# An antibody Fv on a helical face of a putative viral structural protein

## The two sequences and the site

The target is a putative structural protein from a viral metagenome, possibly one domain of it.

Target: MDVVKKMIRRHEEYRETVYLDTEEIPTGGWGHAFHVGSKLPMDIWEQIFEYDFNLHADEFCKFKERFHLNTNAARDAALIDMMFCMGASRLRKFVKMITALVLEDYQTAADEILDSDFGRTHKNRAAELAGIMRTGKL

Starting design, an antibody Fv with chains VH and VL: VH: QVQLVQSGAEVKKPGASVKVSCKASGYTFTSYTIHWVRQAPGQGLEWMGETDYSGRHTTYNEKFKGKATMTRDTSTSTAYMELSSLRSEDTAVYYCTIEDDDTDALAYWGQGTLVTVSS VL: DIVMTQTPLSLSVTPGQPASISCRSSQSLGGLPEFIPLEWYLQKPGQSPKLLIYKVSNRASGVPDRFSGSGSGTDFTLKISRVEAEDVGVYYCFQNLHRPPTFGQGTKLEIK

Modelled complex:
Amino acid sequence: MDVVKKMIRRHEEYRETVYLDTEEIPTGGWGHAFHVGSKLPMDIWEQIFEYDFNLHADEFCKFKERFHLNTNAARDAALIDMMFCMGASRLRKFVKMITALVLEDYQTAADEILDSDFGRTHKNRAAELAGIMRTGKL
Amino acid sequence: QVQLVQSGAEVKKPGASVKVSCKASGYTFTSYTIHWVRQAPGQGLEWMGETDYSGRHTTYNEKFKGKATMTRDTSTSTAYMELSSLRSEDTAVYYCTIEDDDTDALAYWGQGTLVTVSS
Amino acid sequence: DIVMTQTPLSLSVTPGQPASISCRSSQSLGGLPEFIPLEWYLQKPGQSPKLLIYKVSNRASGVPDRFSGSGSGTDFTLKISRVEAEDVGVYYCFQNLHRPPTFGQGTKLEIK
Repeated sequence: MDVVKKMIRRHEEYRETVYLDTEEIPTGGWGHAFHVGSKLPMDIWEQIFEYDFNLHADEFCKFKERFHLNTNAARDAALIDMMFCMGASRLRKFVKMITALVLEDYQTAADEILDSDFGRTHKNRAAELAGIMRTGKL
Repeated sequence: QVQLVQSGAEVKKPGASVKVSCKASGYTFTSYTIHWVRQAPGQGLEWMGETDYSGRHTTYNEKFKGKATMTRDTSTSTAYMELSSLRSEDTAVYYCTIEDDDTDALAYWGQGTLVTVSS
Repeated sequence: DIVMTQTPLSLSVTPGQPASISCRSSQSLGGLPEFIPLEWYLQKPGQSPKLLIYKVSNRASGVPDRFSGSGSGTDFTLKISRVEAEDVGVYYCFQNLHRPPTFGQGTKLEIK
């Protein structure tokens, strides 16, 4: 079985990026086809989630250091959730929220989460994150 | 040092599509957000949209939703913008630009790509 | 959309003289000035735009100290203490706080 896997990997040639094959099917890895309706087991989706989570958590660590925030673990979790949703560039543009975080005014920071494009487009998510920001508790 | 090189000028007929490329060198792909800005002849600058380094966070100016599609290929350090259903008012110079994470500003600009749409 | 209004739209300056360009936003940009994504760009004839000022008052790398930015709230200013021939072109302010980000209409600077 290991000999067969090595032979297949050699023939399929690894590609780390998703590209369109000659049939215009999105393809990546060792010849894995992605199309609308593709299905993968939960454990593979968990690995993809861990990759995405770690990428955004690392960006949050840079964000926290850059602005010298003194947020606790619960407030960090709320900010990582927002980082995952919008990315670092957009989160760094939340000037009023960041100003409030720097001043350790977590009531104002929570209000700014609600009064934002994020708050308007993700109402339930924003309400939960604002609550965590306000209280400092999950 | 960061450099952005765009694909060459294009002449298209109404109804066609065009895909402008923007190849970057001298930066870490995971560190920057790429923006697209247009400038119609004799006019000012207009922001079209952005895609972050992960590709997960793409935002369009509402004016260009359905008109523009912004994508990235990290393996070649190349960003793309495709314009569909071209009309004469889409005639413009299209710039790619990188938002630098130190300044949070559009610090690096491509040379621009002239797209001309004419009968 | 946030409208960024520049005044004047055109100015003609004798070399060595100061110049000042105003940019007013239709809504307050708010926050501490050191965080506000308000920028100034110069587009010289036939060239791509170049960053001059970021976060209201910070000069980009390689920008001469005769350029300065200031302002808060809705009112922002770019000043050139002594205009030189290479300063000709169109100056744009830009806000990237409110979505969508918007440029001012531009101010053309010419030499008398």

Residues are numbered sequentially along each chain, so antibody positions do not follow a standard antibody numbering scheme.

The site is mostly helical. Target residues H56, E59, R66 and F67 line one part of it, and a longer run from M83 to L103 supplies most of the rest, with G87 in a loop and D117 at the edge. The surface mixes two characters: a basic cluster (R66, R90, R92, K93, K96) and a greasy strip (F67, V95, I98, V102).

In the starting design, VH R56 and H57 sit in CDR-H2 and reach target H56 and the F84 to G87 stretch. VH E99, D101 and D104 in CDR-H3 face S89, K93, R66 and R92. On the light chain, VL F35 in CDR-L1 lies in the greasy strip, while CDR-L3 runs past R90, K93 and V95.

Every effect described here is read from structures predicted by computer and judged at the binding interface; nothing has been measured.

## The CDR-L3 edge

The first candidate carries two changes in VL, N96D and R99I. In the starting design, N96 rests against target K93, and R99 sits close to target R90, positive beside positive. The way I see it, the pair is a predicted gain for binding, and it becomes the reference. D96 now forms salt bridges with R90 and K93, plus a backbone H-bond to R90. I99 lies against R90 and makes a backbone H-bond to D117. The likely reason is charge: an acid joins the basic cluster and a base leaves it, though the two changes are not separated here.

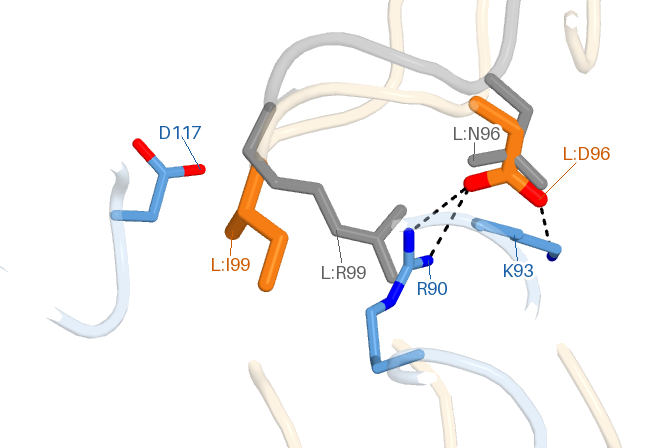
Close-up of VL N96D and R99I with target R90, K93 and D117; the old side chains are gray, the new ones orange and the target's residues blue. These views use one predicted model apiece and draw its polar contacts as dashes; a bond that most other predictions lack is treated as absent in the text.

Candidate 2 makes a single change, VL I99D. In the reference, I99 touches target R90 and holds D117 through its backbone. I99D, compared with the reference, is predicted to reduce affinity for the target, so the reference stays. D99 does gain a salt bridge with R90 and keeps the backbone H-bond to D117, but it also places an acid beside that acid, and VL D96 loses its backbone H-bond to R90. Repulsion from D117 probably offsets what the new salt bridge offers.

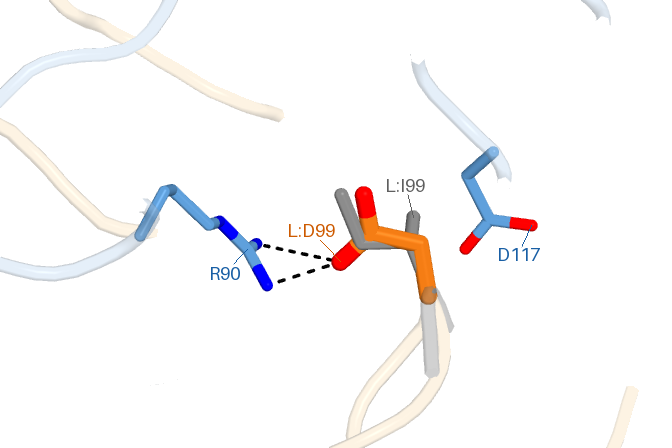
Close-up of VL I99D with target R90 and D117.

## CDR-H2, CDR-H3 and the CDR-L1 strip

Candidate 3 joins VH R56N to VL F35H. R56 touches target F84 and its side chain H-bonds to the F84 backbone; F35 lies against F67, V95, I98 and V102. The double variant shows a predicted binding level about equal to the reference, which is kept. N56 turns to an H-bond with target D52, and H35 retains only V95 of its four partners. That so much lost contact costs so little is not explained by the contacts, and the pair cannot show whether one change compensates for the other.

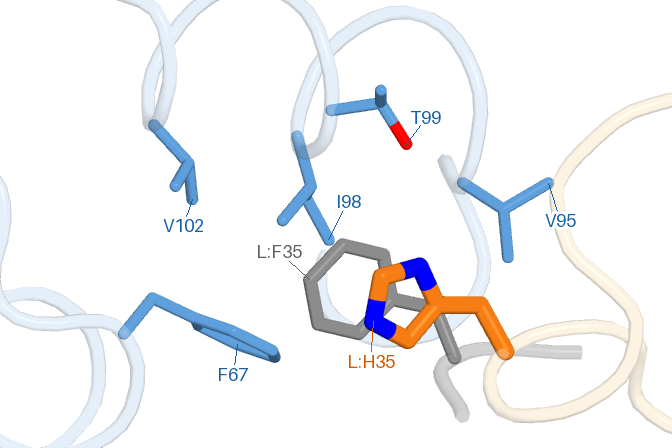
Close-up of VL F35H with target F67, V95, I98, T99 and V102.

Candidate 4 is VH E99R, in the middle of CDR-H3. E99 H-bonds to target S89 and forms salt bridges with R92 and K93. Computed for E99R: much weaker binding to the target, and the reference stands. R99 ends up near R92 with the same charge, and the whole pose shifts. VH E50 trades its salt bridge with R90 for one with K93, while VL F35 loses V95 and VL P37 loses K93. The likely cause is a positive side chain placed where the target is already positive.

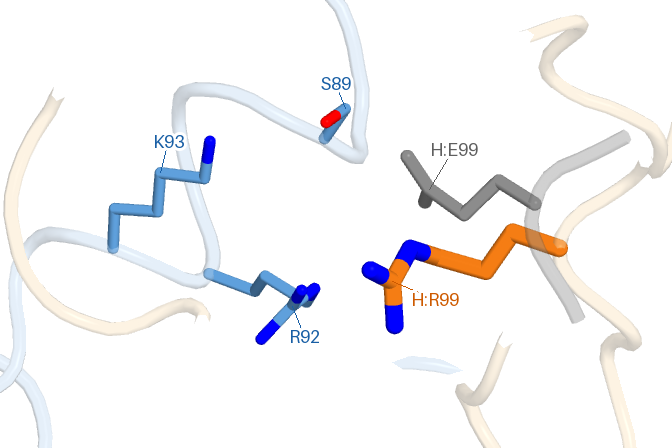
Close-up of VH E99R with target S89, R92 and K93.

Candidate 5 is VL G30K in CDR-L1. G30 has only marginal contact with target V95 and K96. With G30K in place, predicted binding to the target is about the same as for the reference, which is not replaced. K30 lies along K96, and VL L32 picks up T99, but VH D101 loses its salt bridge with R92. A lysine beside a lysine brings no charge pairing, which may be why the extra contact earns nothing.

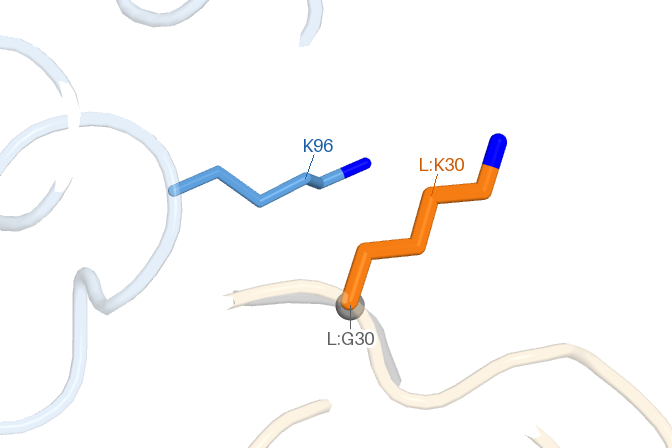
Close-up of VL G30K with target K96.

Candidate 6 changes two CDR-L1 residues, VL L32F and F35Y. L32 only grazes target V95 and T99, while F35 sits against F67, V95, I98 and V102. Grafting the pair onto the reference improves its predicted grip on the target, and both changes are carried forward. F32 now touches T99 and L103 and makes a backbone H-bond to T99; Y35 keeps all four of F35's partners. The larger aromatic ring at 32 plausibly helps by covering more of the surface, but the separate share of Y35 remains unknown.

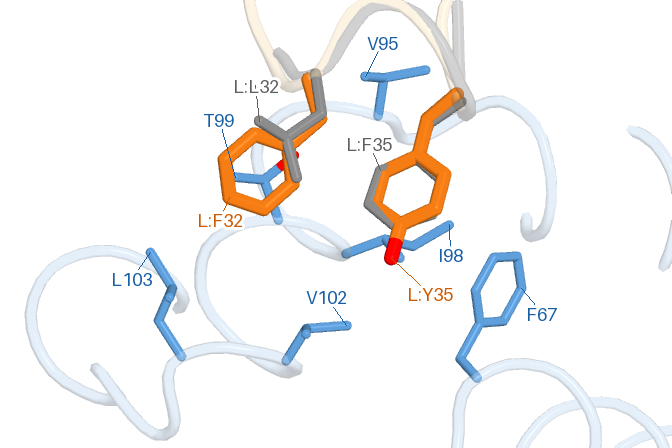
Close-up of VL F35Y and L32F with target F67, V95, I98, T99, V102 and L103.

Candidate 7 combines VH H57N with VL K55E. In the reference, H57 H-bonds to target H56 and to the backbone of F84 and G87, and it also touches H56, M86 and G87. VL K55 sits near R66, like charge facing like charge. The way I see it, the pair is a large predicted loss for binding, and the reference is unchanged. Neither N57 nor E55 is placed reliably in the model, so their new contacts cannot be read. The loss therefore has no clear structural explanation, and it cannot be assigned to either residue.

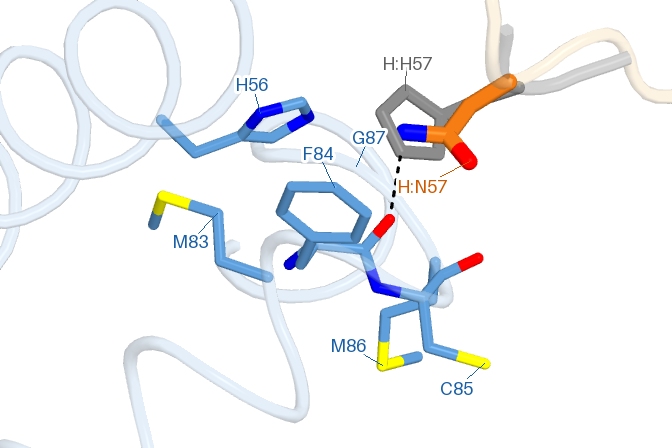
Close-up of VH H57N with target H56, M83, F84, C85, M86 and G87.

## CDR-H3 and CDR-L3 against the basic cluster

Candidate 8 pairs VH D104E with VL P101L. D104 forms salt bridges with target R66 and R92 and lies against R92; P101 has slight contact with R90. D104E with P101L, compared with the reference, is predicted to reduce affinity for the target by a wide margin, so neither is kept. Yet E104 shows the same salt bridges and the same contact as D104, and L101 touches R90 as lightly as P101 did. The listed contacts do not account for the drop.

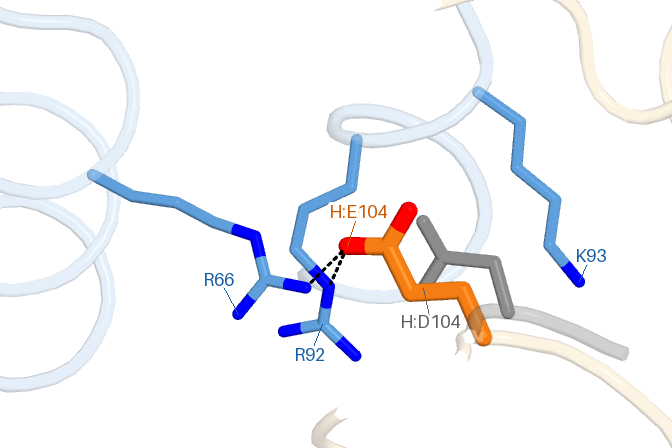
Close-up of VH D104E with target R66, R92 and K93.

Candidate 9 changes CDR-H3 twice, with VH D101P and D104E. D101 makes a backbone H-bond to target R66 and a salt bridge with R92; D104 is bound to R66 and R92 as before. The double variant shows poorer predicted binding, and the reference holds. P101 keeps the backbone H-bond but has no charge to offer R92, while E104 again reproduces the contacts of D104. Elsewhere, VH R56 pairs with target D52, VH T74 H-bonds to E16, and VL P37 lets go of K93. The missing salt bridge at 101 may contribute, though the two changes are not isolated.

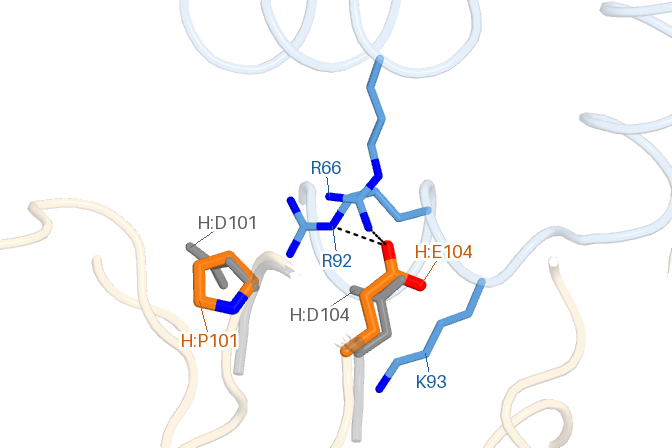
Close-up of VH D104E and D101P with target R66, R92 and K93.

Candidate 10 is the single change VL D96P. D96 forms salt bridges with target R90 and K93, rests against K93, and H-bonds to R90 through its backbone. Computed for D96P: weaker binding to the target, with the reference retained. P96 preserves the backbone H-bond and the K93 contact but loses both salt bridges. VL F32 and P37 gain V102 and V95 respectively, and P37 gives up K93. Loss of the negative charge is the likely reason.

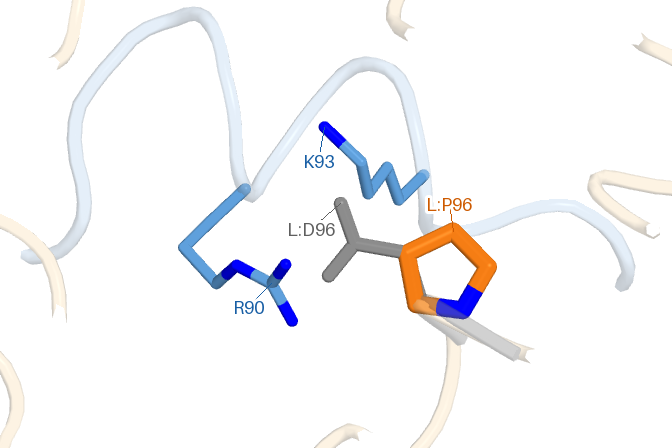
Close-up of VL D96P with target R90 and K93.

Candidate 11 brings together VH D104N and VL G31R. D104 holds target R66 and R92 by salt bridges; G31 has only faint contact with V95 and T99. With both in place, predicted binding to the target is weaker than for the reference, which stays. N104 still H-bonds to R66 and R92 and touches R92 and K93, but it is neutral. R31 finds no lasting partner on the target, and VL Y35 loses I98. Replacing salt bridges with uncharged H-bonds may explain part of the loss; the share due to R31 is open.

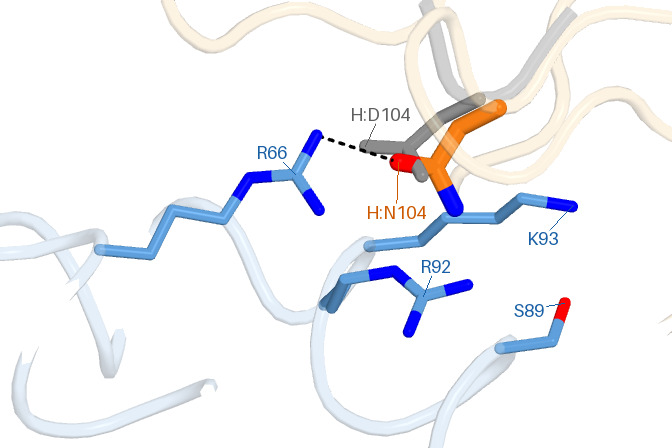
Close-up of VH D104N with target R66, S89, R92 and K93.

Candidate 12 puts VL D96N and I99R together, restoring the starting residues at both positions in the current context. D96 has its salt bridges with target R90 and K93, and I99 has its contact with R90 and backbone H-bond to D117. Grafting the pair onto the reference loosens its predicted grip on the target, so it is set aside. N96 H-bonds to R90 and still touches K93, without a salt bridge. R99 lies against R90 and D117, again with like charge close to R90, and VH E50 loses its salt bridge with R90. Less favorable charge pairing around R90 is the probable reason.

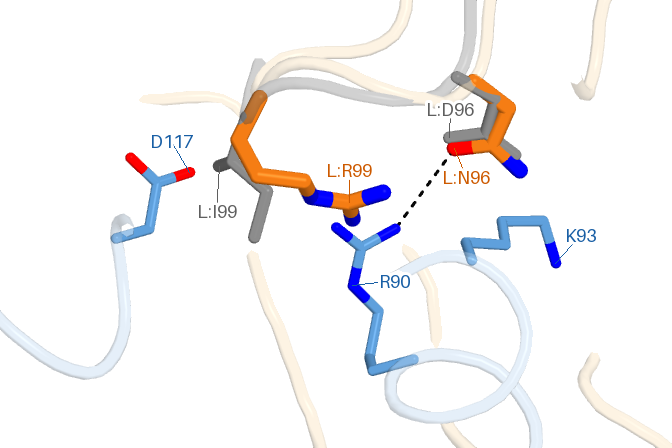
Close-up of VL D96N and I99R with target R90, K93 and D117.

## CDR-H2 and the light-chain contacts

Candidate 13 carries VH T33I and H57T. T33 scarcely meets target S89, whereas H57 reaches H56, M86 and G87 and H-bonds to H56 and to the backbone of F84 and G87. The way I see it, this pair is a predicted loss for binding, and the reference remains. I33 gains contact with S89, but T57 retains only a trace of contact, with C85, and VH E99 loses its salt bridge with R92. The smaller side chain at 57 probably gives up too much, though the pairing with T33I leaves some doubt.

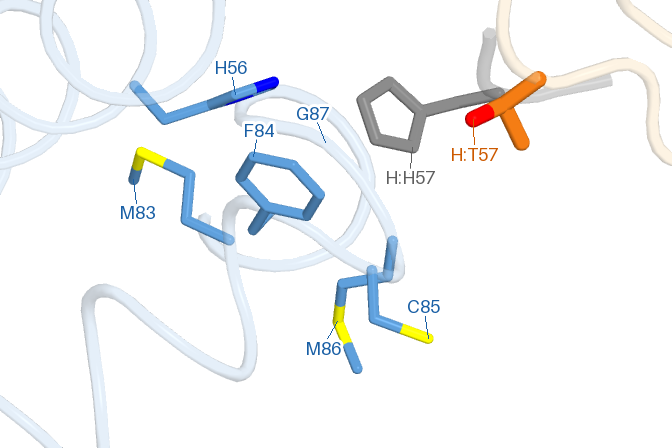
Close-up of VH H57T with target H56, M83, F84, C85, M86 and G87.

Candidate 14 joins VL Y35F to I99D. Y35 sits against target F67, V95, I98 and V102; I99 touches R90 and H-bonds to D117 through its backbone. Y35F with I99D, compared with the reference, is predicted to reduce affinity for the target substantially, and it is not adopted. F35 keeps the same four partners. D99 repeats its earlier pattern: a salt bridge with R90, an acid close to D117, and the loss of VL D96's backbone H-bond to R90. I99D was already unfavorable alone, so it probably contributes here; what Y35F adds is unresolved.

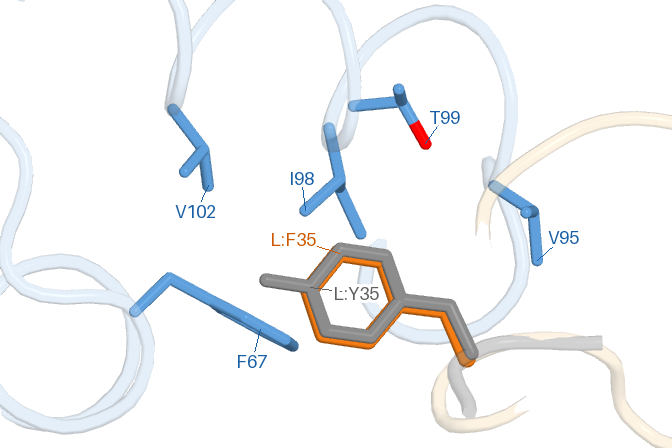
Close-up of VL Y35F with target F67, V95, I98, T99 and V102.

Candidate 15 is the single change VL L97E in CDR-L3. L97 lies against target V95. The L97E variant shows better predicted binding, and it becomes the reference. E97 still touches V95, and VL P37 now reaches V95 as well. No salt bridge is modelled for E97, so the contacts explain the gain only partly; a negative charge in a neighborhood that includes K93 and K96 may be favorable even without a direct pair.

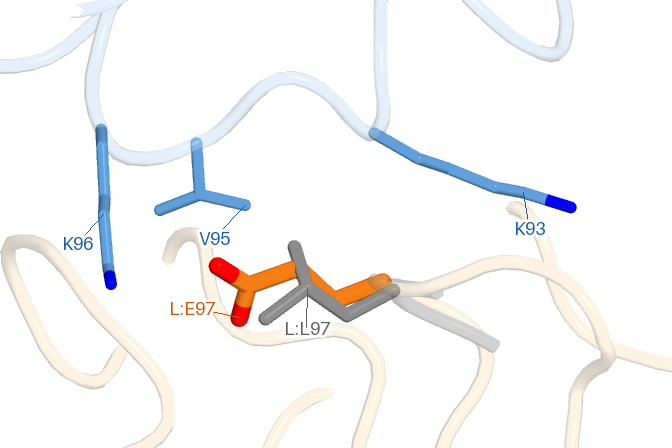
Close-up of VL L97E with target K93, V95 and K96.

Candidate 16 pairs VH R56M with VL F32L. R56 touches target F84 and H-bonds to its backbone; F32 touches T99 and L103 and makes a backbone H-bond to T99. Computed for the pair: nearly unaltered binding to the target, and the reference is kept. M56 lies against D52, H56 and F84, trading the H-bond for broader contact. L32 keeps T99 and the backbone H-bond but loses L103. These modest exchanges may balance, although the pair does not reveal each residue's share.

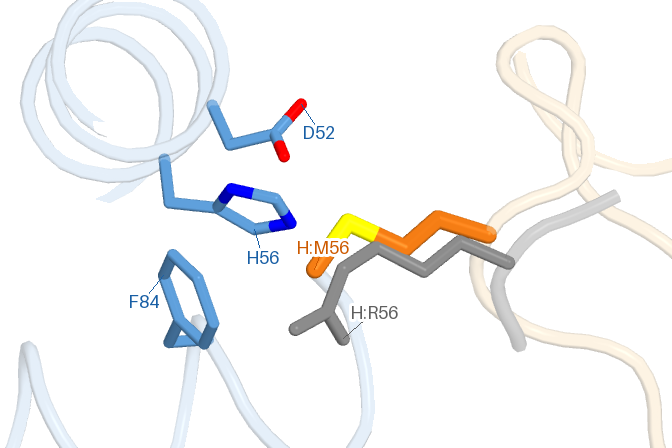
Close-up of VH R56M with target D52, H56 and F84.

Candidate 17 combines VH H57Y with VL I99D. H57 touches target H56, M86 and G87 and H-bonds to the F84 backbone; I99 is placed as before, between R90 and D117. With both in place, predicted binding to the target is weaker than for the reference, which stands. Y57 makes ample contact, touching F84, C85, M86 and G87 and H-bonding to H56 and the F84 backbone. D99, however, sits near D117 without a salt bridge to R90, and VL D96 loses both its backbone H-bond and its salt bridge with R90. The disturbed charges around R90 are the likelier cause, but Y57 is not cleared.

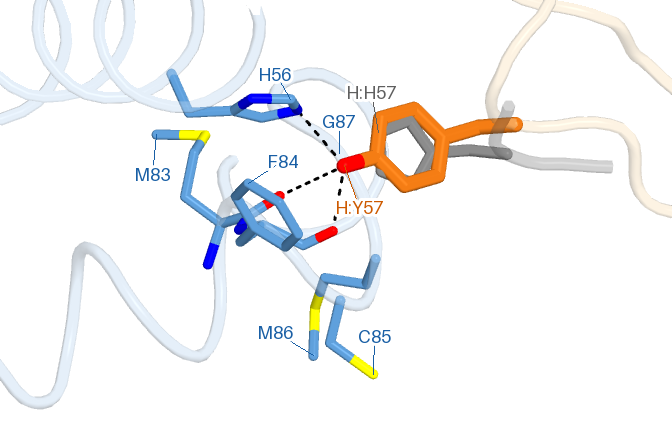
Close-up of VH H57Y with target H56, M83, F84, C85, M86 and G87.

## The final design

The best design overall is the reference set by VL L97E. It differs from the start only in the light chain, by L32F, F35Y, N96D, L97E and R99I, and is predicted to bind far better than the starting design. Confidence in its modelled interface is moderate.

Final design, VH and VL: VH: QVQLVQSGAEVKKPGASVKVSCKASGYTFTSYTIHWVRQAPGQGLEWMGETDYSGRHTTYNEKFKGKATMTRDTSTSTAYMELSSLRSEDTAVYYCTIEDDDTDALAYWGQGTLVTVSS VL: DIVMTQTPLSLSVTPGQPASISCRSSQSLGGFPEYIPLEWYLQKPGQSPKLLIYKVSNRASGVPDRFSGSGSGTDFTLKISRVEAEDVGVYYCFQDEHIPPTFGQGTKLEIK

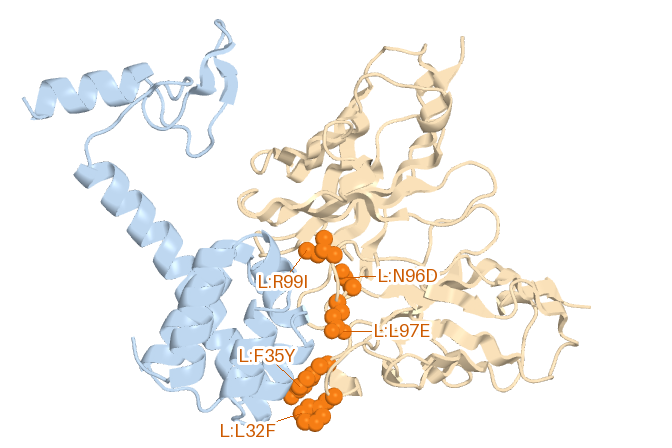
The whole final complex, with the target pale blue, the binder pale orange, and the side chains that differ from the start shown as orange spheres.

## What this target wants from a binder

The predictions favor negative charge against the basic cluster. VH E99 is the clearest case in the heavy chain: reversing its charge is strongly unfavorable. VL D96 is similar, since proline alone there loses ground. VH D101 and D104 also appear valuable, but their changes were tried only in pairs. Even glutamate at 104, which keeps the salt bridges, appears only in losing pairs, so aspartate is the safer choice without being proven essential.

At VL 97, glutamate is favored over leucine. At VL 99, between R90 and D117, the predictions favor uncharged isoleucine: aspartate is worse alone, and arginine is worse when paired with D96N. An acid is therefore not welcome everywhere near this cluster.

The greasy strip around F67, V95, I98 and V102 accepts an aromatic residue at VL 35, with phenylalanine or tyrosine making the same contacts. The need is not strict, since histidine in a pair comes out about even. Phenylalanine at VL 32 belongs to a favorable pair, yet leucine is also tolerated in a later one.

At VH 57, histidine is the choice to keep. Asparagine, threonine and tyrosine all appear in losing pairs, though none was tested alone. VH 56 looks more permissive, with asparagine and methionine both in pairs that roughly hold level, and lysine at VL 30 is neutral.

What to avoid, on these predictions, is a positive side chain facing R90 or R92, an acid crowding D117, and the assumption that more contact means better binding. Charge that suits its immediate neighbors is the more consistent guide here.